# Designing a minibinder for an archaeal protein-L-isoaspartate O-methyltransferase

The target was protein-L-isoaspartate O-methyltransferase from a Micrarchaeota archaeon.

Target sequence: MDSDAELVQQLLAGGWIRTERVKKAFLAVDRIFFVPEGARISAYEDYPMPIGYGQTISAPSVVAFMLEELDVQDGAKVLELGTGSGYNAALLSHLAGPKGKIVSVDIVPELTELAKNNLKKYGKAKNASLFSGDGSCGYDEEAPYDRIIVTAGMPYIEGHPLIKQLKADGKLIAPVGSRLHQDLILYSRGAYKKALPVMFVPLIGKCGFPRE

Starting binder sequence: MTKEEYIEELYKMYDEFYELLDEEDKEEFRETFEKRMKFFESTDDDDDDDDLYILAMYIMSFMQREAFSAYRRRNQ

In silico complex, binder last:
């Protein structure tokens, strides 16, 4: 695939993108800005890619699936755990619109800086605030959130501090399981729904997995 | 993680994806998975942990894509 538009057509054809809102977000946020310079030839492939520091940018199809399930509304306040390259933060910024707010946390300071630089080059994510630190227990200073998305594997979700940081009518999506084998869990109004099996890097921190 | 730990987890995930598939898709899925696992198992044990993780993710991505249609039908 040679362009963001072609990637979007593939995601539509595969049923990963289903709504006009998510389609428009993917069209507006060119993935090329969020991949390493040495990997640009593969920027639009539907695979996760290394971005350094033991981290990856998630496969576009998995990102699309998560955003479709999360259903980020205009004006939403969103917490993202696992900023990575900043790609998902940019998509969330578009979906939430100028009246919304994205709070994105990554434990790897170098990734926070990478994401800030990528978002600056992209130029259209003014409502995204990026922080460095242990976000595994959430980011209480800005709670509560309309939506919470976790892009790294979590060891548990029942009784997790993140649930307390979600508004009563909010939604959360997170990979929950072992360090390599998780299921995406959808949470809404006390109900947990198991979705696709996935393999995300582990969420490192106090309420996540320990360092090796 | 060791190569053996990756193999163990990939087979656990395979079992879960396999249960999602329609019967008509299971044979080809199994055959493709086993071919990819043979390649993974043939890699040098001295390979970087990052390289092993990337290879495991490619196998995972294959499984996700193959099972997605069945997942959608079950959740309609």
């Amino acid at each position: 695939m040679d362009s963001d538009a072609e990637l979007v057509q593939q995601l539509l054809a595969g049923g990963w993108i289903r709504t006009e809102r998510v389609k428009k977000a993917f069209l507006a946020v060119d993935r090329i800005f969020f991949v390493p310079e040495g990997a640009r030839i593969s920027a639009y492939e539907d695979y996760p890619m290394p971005i350094g520091y033991g981290q990856t940018i998630s496969a576009p199809s998995v990102v699309a699936f998560m955003l479709e399930e999360l259903d980020v509304q205009d004006g939403a306040k969103v917490l993202e755990l696992g900023t990575g390259s900043g790609y998902n933060a940019a998509l969330l910024s578009h979906l939430a619109g100028p009246k919304g707010k994205i709070v994105s946390v990554d434990i790897v300071p170098e990734l926070t800086e990478l994401a800030k630089n990528n978002l600056k080059k992209y130029g259209k994510a003014k409502n995204a605030s990026l922080f460095s630190g242990d976000g595994s227990c959430g980011y209480d200073e800005e709670a509560p959130y309309d939506r919470i998305i976790v892009t790294a594997g979590m060891p548990y979700i029942e009784g997790h501090p993140l649930i307390k940081q979600l508004k009563a009518d909010g939604k959360l999506i997170a990979p929950v399981g072992s360090r390599l084998h998780q299921d995406l869990i959808l949470y809404s109004r006390g109900a947990y729904k198991k979705a696709l099996p996935v393999m995300f890097v582990p969420l490192i921190g106090k309420c996540g997995f320990p360092r090796e | 993680m060791t190569k053996e730990e990756y193999i163990e987890e990939l087979y656990k995930m395979y079992d879960e994806f396999y249960e999602l598939l329609d019967e008509e898709d299971k044979e080809e899925f199994r055959e493709t998975f086993e071919k990819r696992m043979k390649f993974f198992e043939s890699t040098d044990d001295d390979d970087d942990d990052d390289d092993l993780y990337i290879l495991a993710m490619y196998i995972m991505s294959f499984m996700q894509r193959e099972a997605f249609s069945a997942y959608r039908r079950r959740n309609q």

Every structure here was predicted, and whether a mutation helped, hurt or preserved binding was decided by computation, not measurement.

## Binder positions 13 and 58

The first mutant, Met13Gln, underperformed the starting design in silico. Met13, on the binder's first helix, had rested against the target's His181, Pro197 and Val198. Glutamine kept the contact with His181 and formed hydrogen bonds to the target backbone at Leu180 and Val198, but it no longer lay against the proline and valine. This patch probably rewards nonpolar coverage more than hydrogen bonding, since an amide must shed water to make bonds there. Methionine stayed.

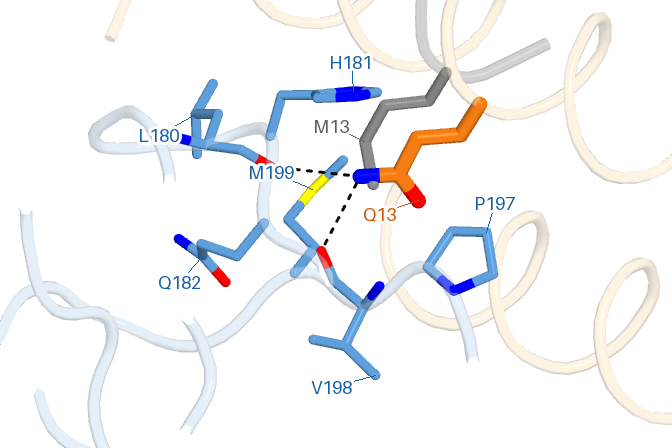
Met13Gln near the target's His181, Pro197 and Val198, with the old side chain in gray, the new one in orange and the target's residues in blue. Throughout, dashed lines are the polar contacts of just the one model drawn; a bond that most other predictions lack is treated as absent in the text.

Tyr58Arg, on the third helix, was superior to the starting design by the score. Both the old and new side chains leaned on the target's Tyr47. Arginine's flat, positively charged tip can sit favorably against an aromatic ring, which may account for the gain. Other contacts shifted as well: the binder's Glu9 gained a hydrogen bond to the target's His181, while the binder's Tyr53 lost one to the backbone of the target's Val201. This mutant became the best design so far, and Arg58 was carried forward.

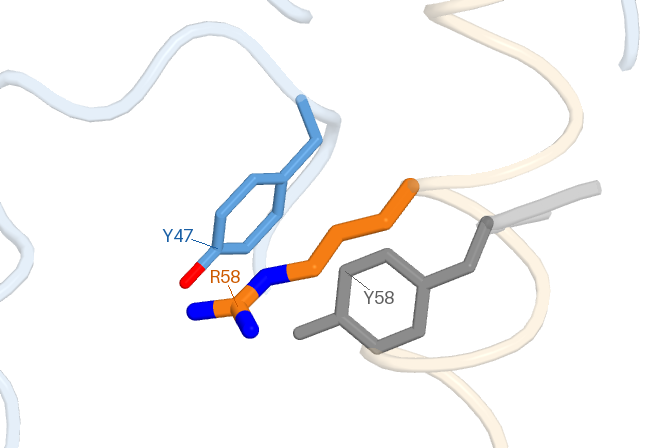
Tyr58Arg beside the target's Tyr47.

## Near the target's Lys193, His181 and Phe65

With Asn75Tyr, the binder performed on a par with the best design so far in silico. Asn75, at the end of the third helix, had been hydrogen-bonded to the target's Lys193, which the tyrosine only grazed. Losing the bond carried no clear cost, perhaps because water readily replaces such a partner at the rim of an interface. The mutation was not kept.

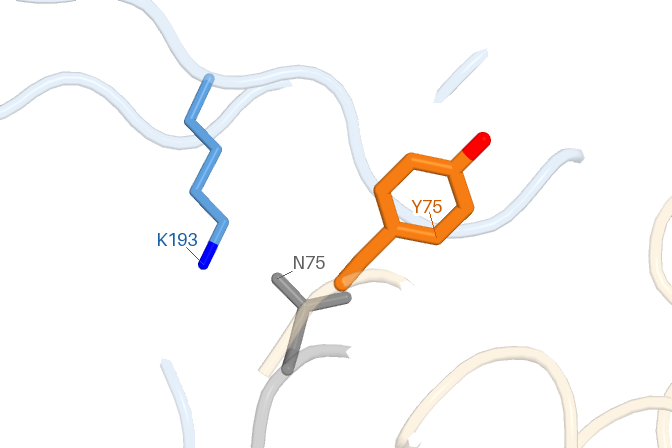
Asn75Tyr next to the target's Lys193.

Glu9Gln also came out about level by the score. Like the glutamate before it, glutamine at this first-helix position touched the target's Leu180 and hydrogen-bonded to its His181. The two side chains have nearly the same shape and both can accept a hydrogen bond, so the negative charge itself appeared dispensable. Glu9 remained.

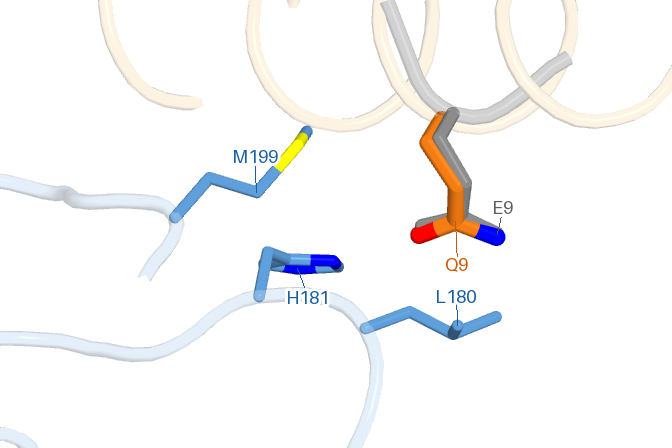
Glu9Gln with the target's Leu180, His181 and Met199.

Tyr71His proved inferior by the score to the best design so far. The binder's Tyr71, late in the third helix, had covered a nonpolar patch formed by the target's Phe65, Ala195 and Leu196. Histidine made no lasting contact with the target. Although it is aromatic too, its ring is smaller and more polar, and it likely lacked the reach and hydrophobic surface to fill this site. Tyrosine was retained.

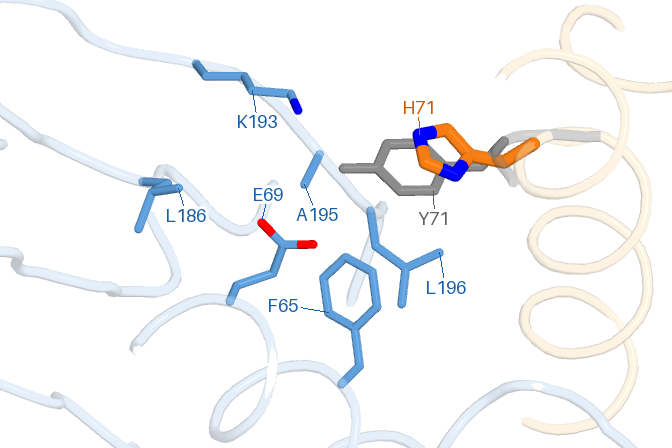
Tyr71His and the surrounding target residues, including Phe65, Ala195 and Leu196.

## Opposite the target's Tyr47

The Arg58Val mutant underperformed the best design so far in silico. Valine still touched the target's Tyr47, as arginine had, but nearby the binder's Asp50, Tyr53 and Ile54 lost contact with the target's Pro50, Pro48 and Tyr47, respectively. A short, branched side chain offers the ring less surface and no charge, and valine is also less comfortable in a helix. Any of these could have outweighed the contacts gained elsewhere.

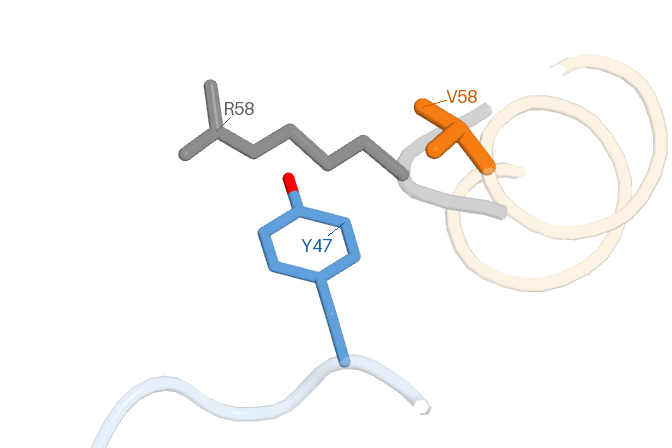
Arg58Val beside the target's Tyr47.

Arg58Ala was likewise inferior by the score. Arginine had reached the target's Tyr47, whereas alanine held no consistent contact with the target, and the rest of the interface was essentially unchanged. Alanine suits helices well, so the missing interaction is the likelier cause. With tyrosine, valine and alanine all trailing arginine, the position seemed to favor a long, positively charged side chain over mere contact with the ring. Arg58 stayed in place.

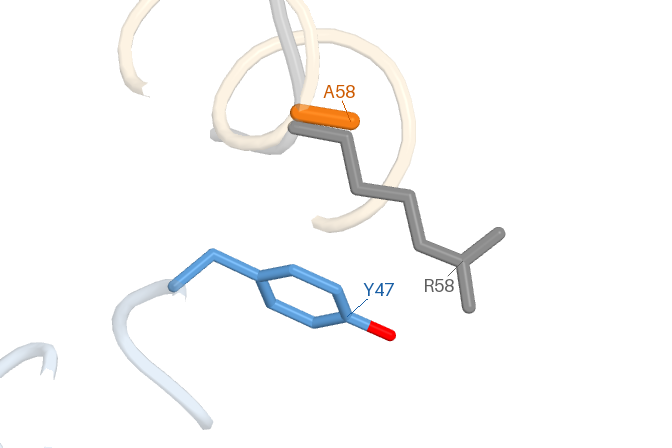
Arg58Ala across from the target's Tyr47.

## Glutamates on the binder's first helix

Glu16Val roughly matched the best design so far in silico. The binder's Glu16 had lain against the target's Pro197, with its negative charge near that of the target's Asp183. Valine preserved the proline contact and removed the potential repulsion, and the binder's Met60 picked up contacts with the target's Val198 and Met199. None of this gave a clear advantage, which suggests that the neighboring charges had cost little. The mutation was set aside.

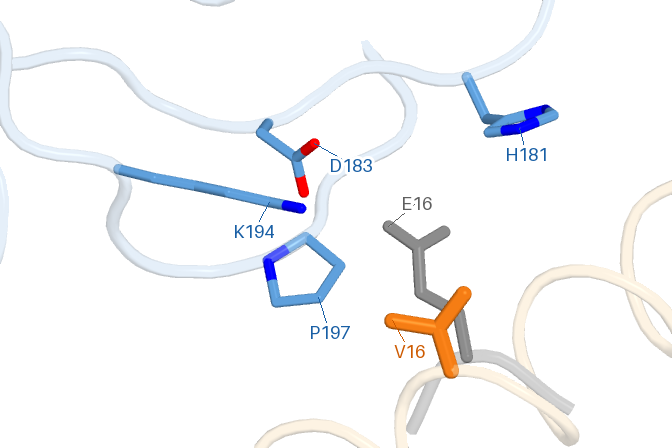
Glu16Val among the target's His181, Asp183, Lys194 and Pro197.

By the score, Glu9Lys was inferior to the best design so far. Lysine still touched the target's Leu180, but the glutamate's hydrogen bond to the target's His181 disappeared. Farther away, the binder's Asp50 and Ile54 both came off the target's Pro50. Glutamine had kept the hydrogen bond and held level, so a reasonable inference is that position 9 benefits from an acceptor, a role that charged lysine cannot play. An unfavorable effect of the positive charge is also possible. Glutamate was kept.

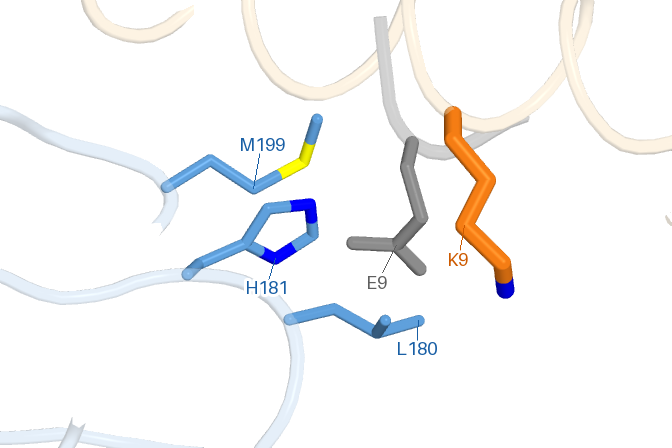
Glu9Lys with the target's Leu180, His181 and Met199.

## Along the binder's third helix

Ile54Trp underperformed in silico against the best design so far. The binder's isoleucine had touched the target's Tyr47 and Pro50. Tryptophan stayed on the proline but traded Tyr47 for the target's Thr56, while the binder's Asp50 and Tyr53 lost their contacts with the target's Pro50 and Pro48. The bulky ring may have disturbed how this end of the helix settled on the target. Ile54 was left as it was.

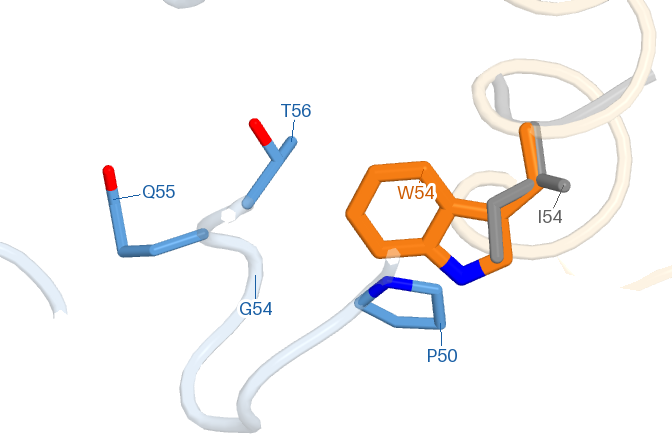
Ile54Trp near the target's Pro50, Gly54, Gln55 and Thr56, with the old binder laid onto the new pose.

The Ala67Val mutant was inferior by the score. The binder's alanine had only skimmed the target's Leu196, and valine made similarly faint contact with that leucine and the adjacent Pro197. Meanwhile, Met13 and Glu16 on the binder's first helix both lost contact with the same proline. The branched side chain may have crowded its surroundings or strained its own helix while adding little useful surface. Alanine remained.

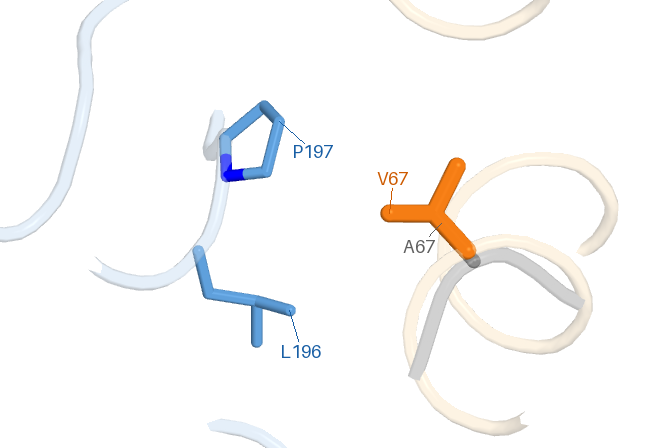
Ala67Val next to the target's Leu196 and Pro197.

## The binder's first helix and position 72

Met13Phe outperformed the best design so far in silico. In that design, methionine touched the target's His181, Pro197, Val198 and Met199, and phenylalanine touched the same residues. The partners alone therefore do not explain the gain, but a broad, rigid ring may cover them more fully than a flexible chain. That reading also fits the earlier loss with polar glutamine.

Around the new ring, the binder's Tyr6 returned to the target's Leu180, and the binder's Glu16 exchanged its contact with the target's Pro197 for a hydrogen bond to His181. The binder's Tyr53 also regained its bond to the target backbone at Val201. Phe13 was carried forward with Arg58 in the new best design so far.

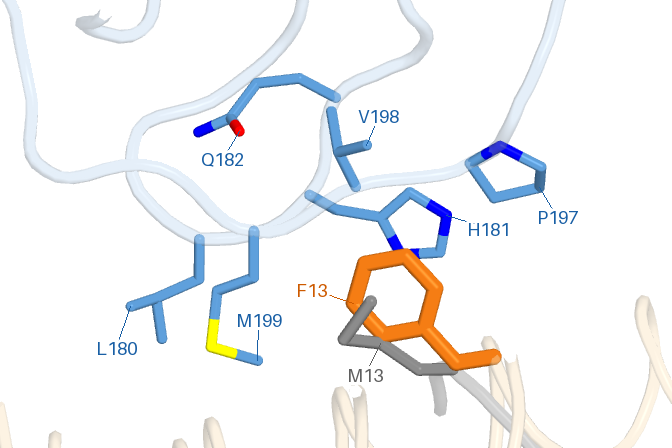
Met13Phe among the target's His181, Pro197, Val198 and Met199.

On this background, Glu16Lys left the score about where it was. The binder's glutamate had been hydrogen-bonded to the target's His181 while sitting near the negatively charged Asp183. Lysine gave up that bond, formed a salt bridge with Asp183 and touched the target's Pro197. The binder's Glu9 also lost its bond to His181, so gains and losses may have canceled. Since valine had been neutral earlier, position 16 appeared tolerant of quite different chemistries. The mutation was not adopted.

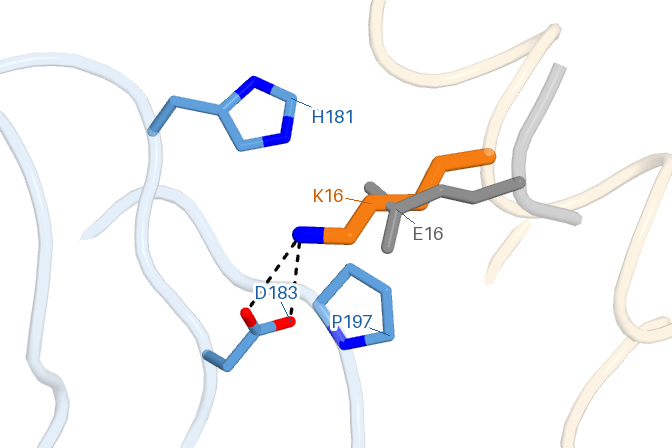
Glu16Lys with the target's His181, Asp183 and Pro197.

Arg72Glu performed comparably to the best design so far in silico. Near the end of the binder's third helix, Arg72 had hydrogen-bonded to the target backbone at Gly15 and rested against the target's Arg18, bringing positive charges together. Glutamate only brushed the target's Arg18 and Phe65, and no salt bridge formed. Relief from repulsion may have offset the lost contacts, or this edge may simply contribute little. Arg72 stayed.

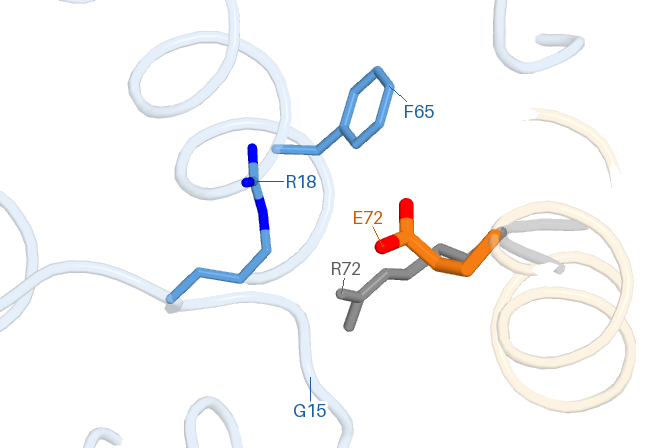
Arg72Glu near the target's Gly15, Arg18 and Phe65.

Tyr6Phe was superior by the score to the best design so far. Either ring at this first-helix position lay against the target's Leu180, and removing the hydroxyl may have made a better match for the nonpolar leucine. The binder's Tyr53 shifted too, giving up the target's Thr56 and its backbone bond at Val201 to touch Leu180 and hydrogen-bond to the target backbone at Arg179. The benefit could have come from the ring, from this rearrangement or from both. Phe6 was kept.

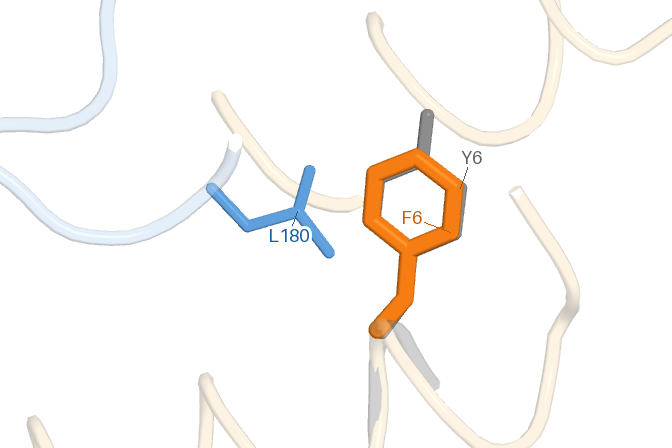
Tyr6Phe beside the target's Leu180.

## The whole interface

The best design overall was Tyr6Phe+Met13Phe+Tyr58Arg. It outperformed the starting design by a wide margin in silico, and its interface was predicted with confidence.

Final binder sequence: MTKEEFIEELYKFYDEFYELLDEEDKEEFRETFEKRMKFFESTDDDDDDDDLYILAMRIMSFMQREAFSAYRRRNQ

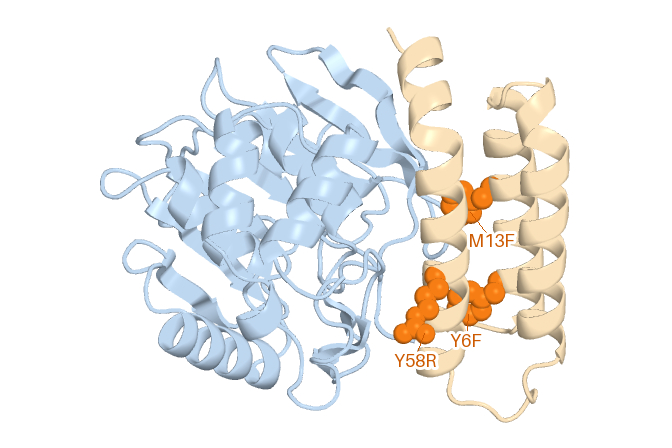
The final complex, with the target in pale blue, the binder in pale orange and the side chains that differ from the start as orange spheres.

The predictions favor a binder that covers this target's nonpolar patches with well-fitted side chains. On the first helix, that means phenylalanine at position 6 against the target's Leu180, and at position 13 over its His181 and Pro197 to Met199. Binder position 9 appears to suit a hydrogen-bond acceptor for His181, either glutamate or glutamine.

On the third helix, the predictions favor arginine at position 58 against the target's Tyr47, isoleucine at 54 beside its Pro50, and tyrosine at 71 across its Phe65, Ala195 and Leu196. The binder's Tyr53, Met57, Met60, Ser61, Gln64, Arg65 and Phe68 also lined the modelled interface, but they were never mutated, so their preferences remain untested.

The changes to avoid, by these predictions, are a polar side chain at binder position 13, lysine at 9, short side chains at 58, a smaller polar ring at 71, and extra bulk at 54 or 67. Positions 16, 72 and 75 tolerated the substitutions tried, and even a new salt bridge at 16 brought no clear gain in predicted binding.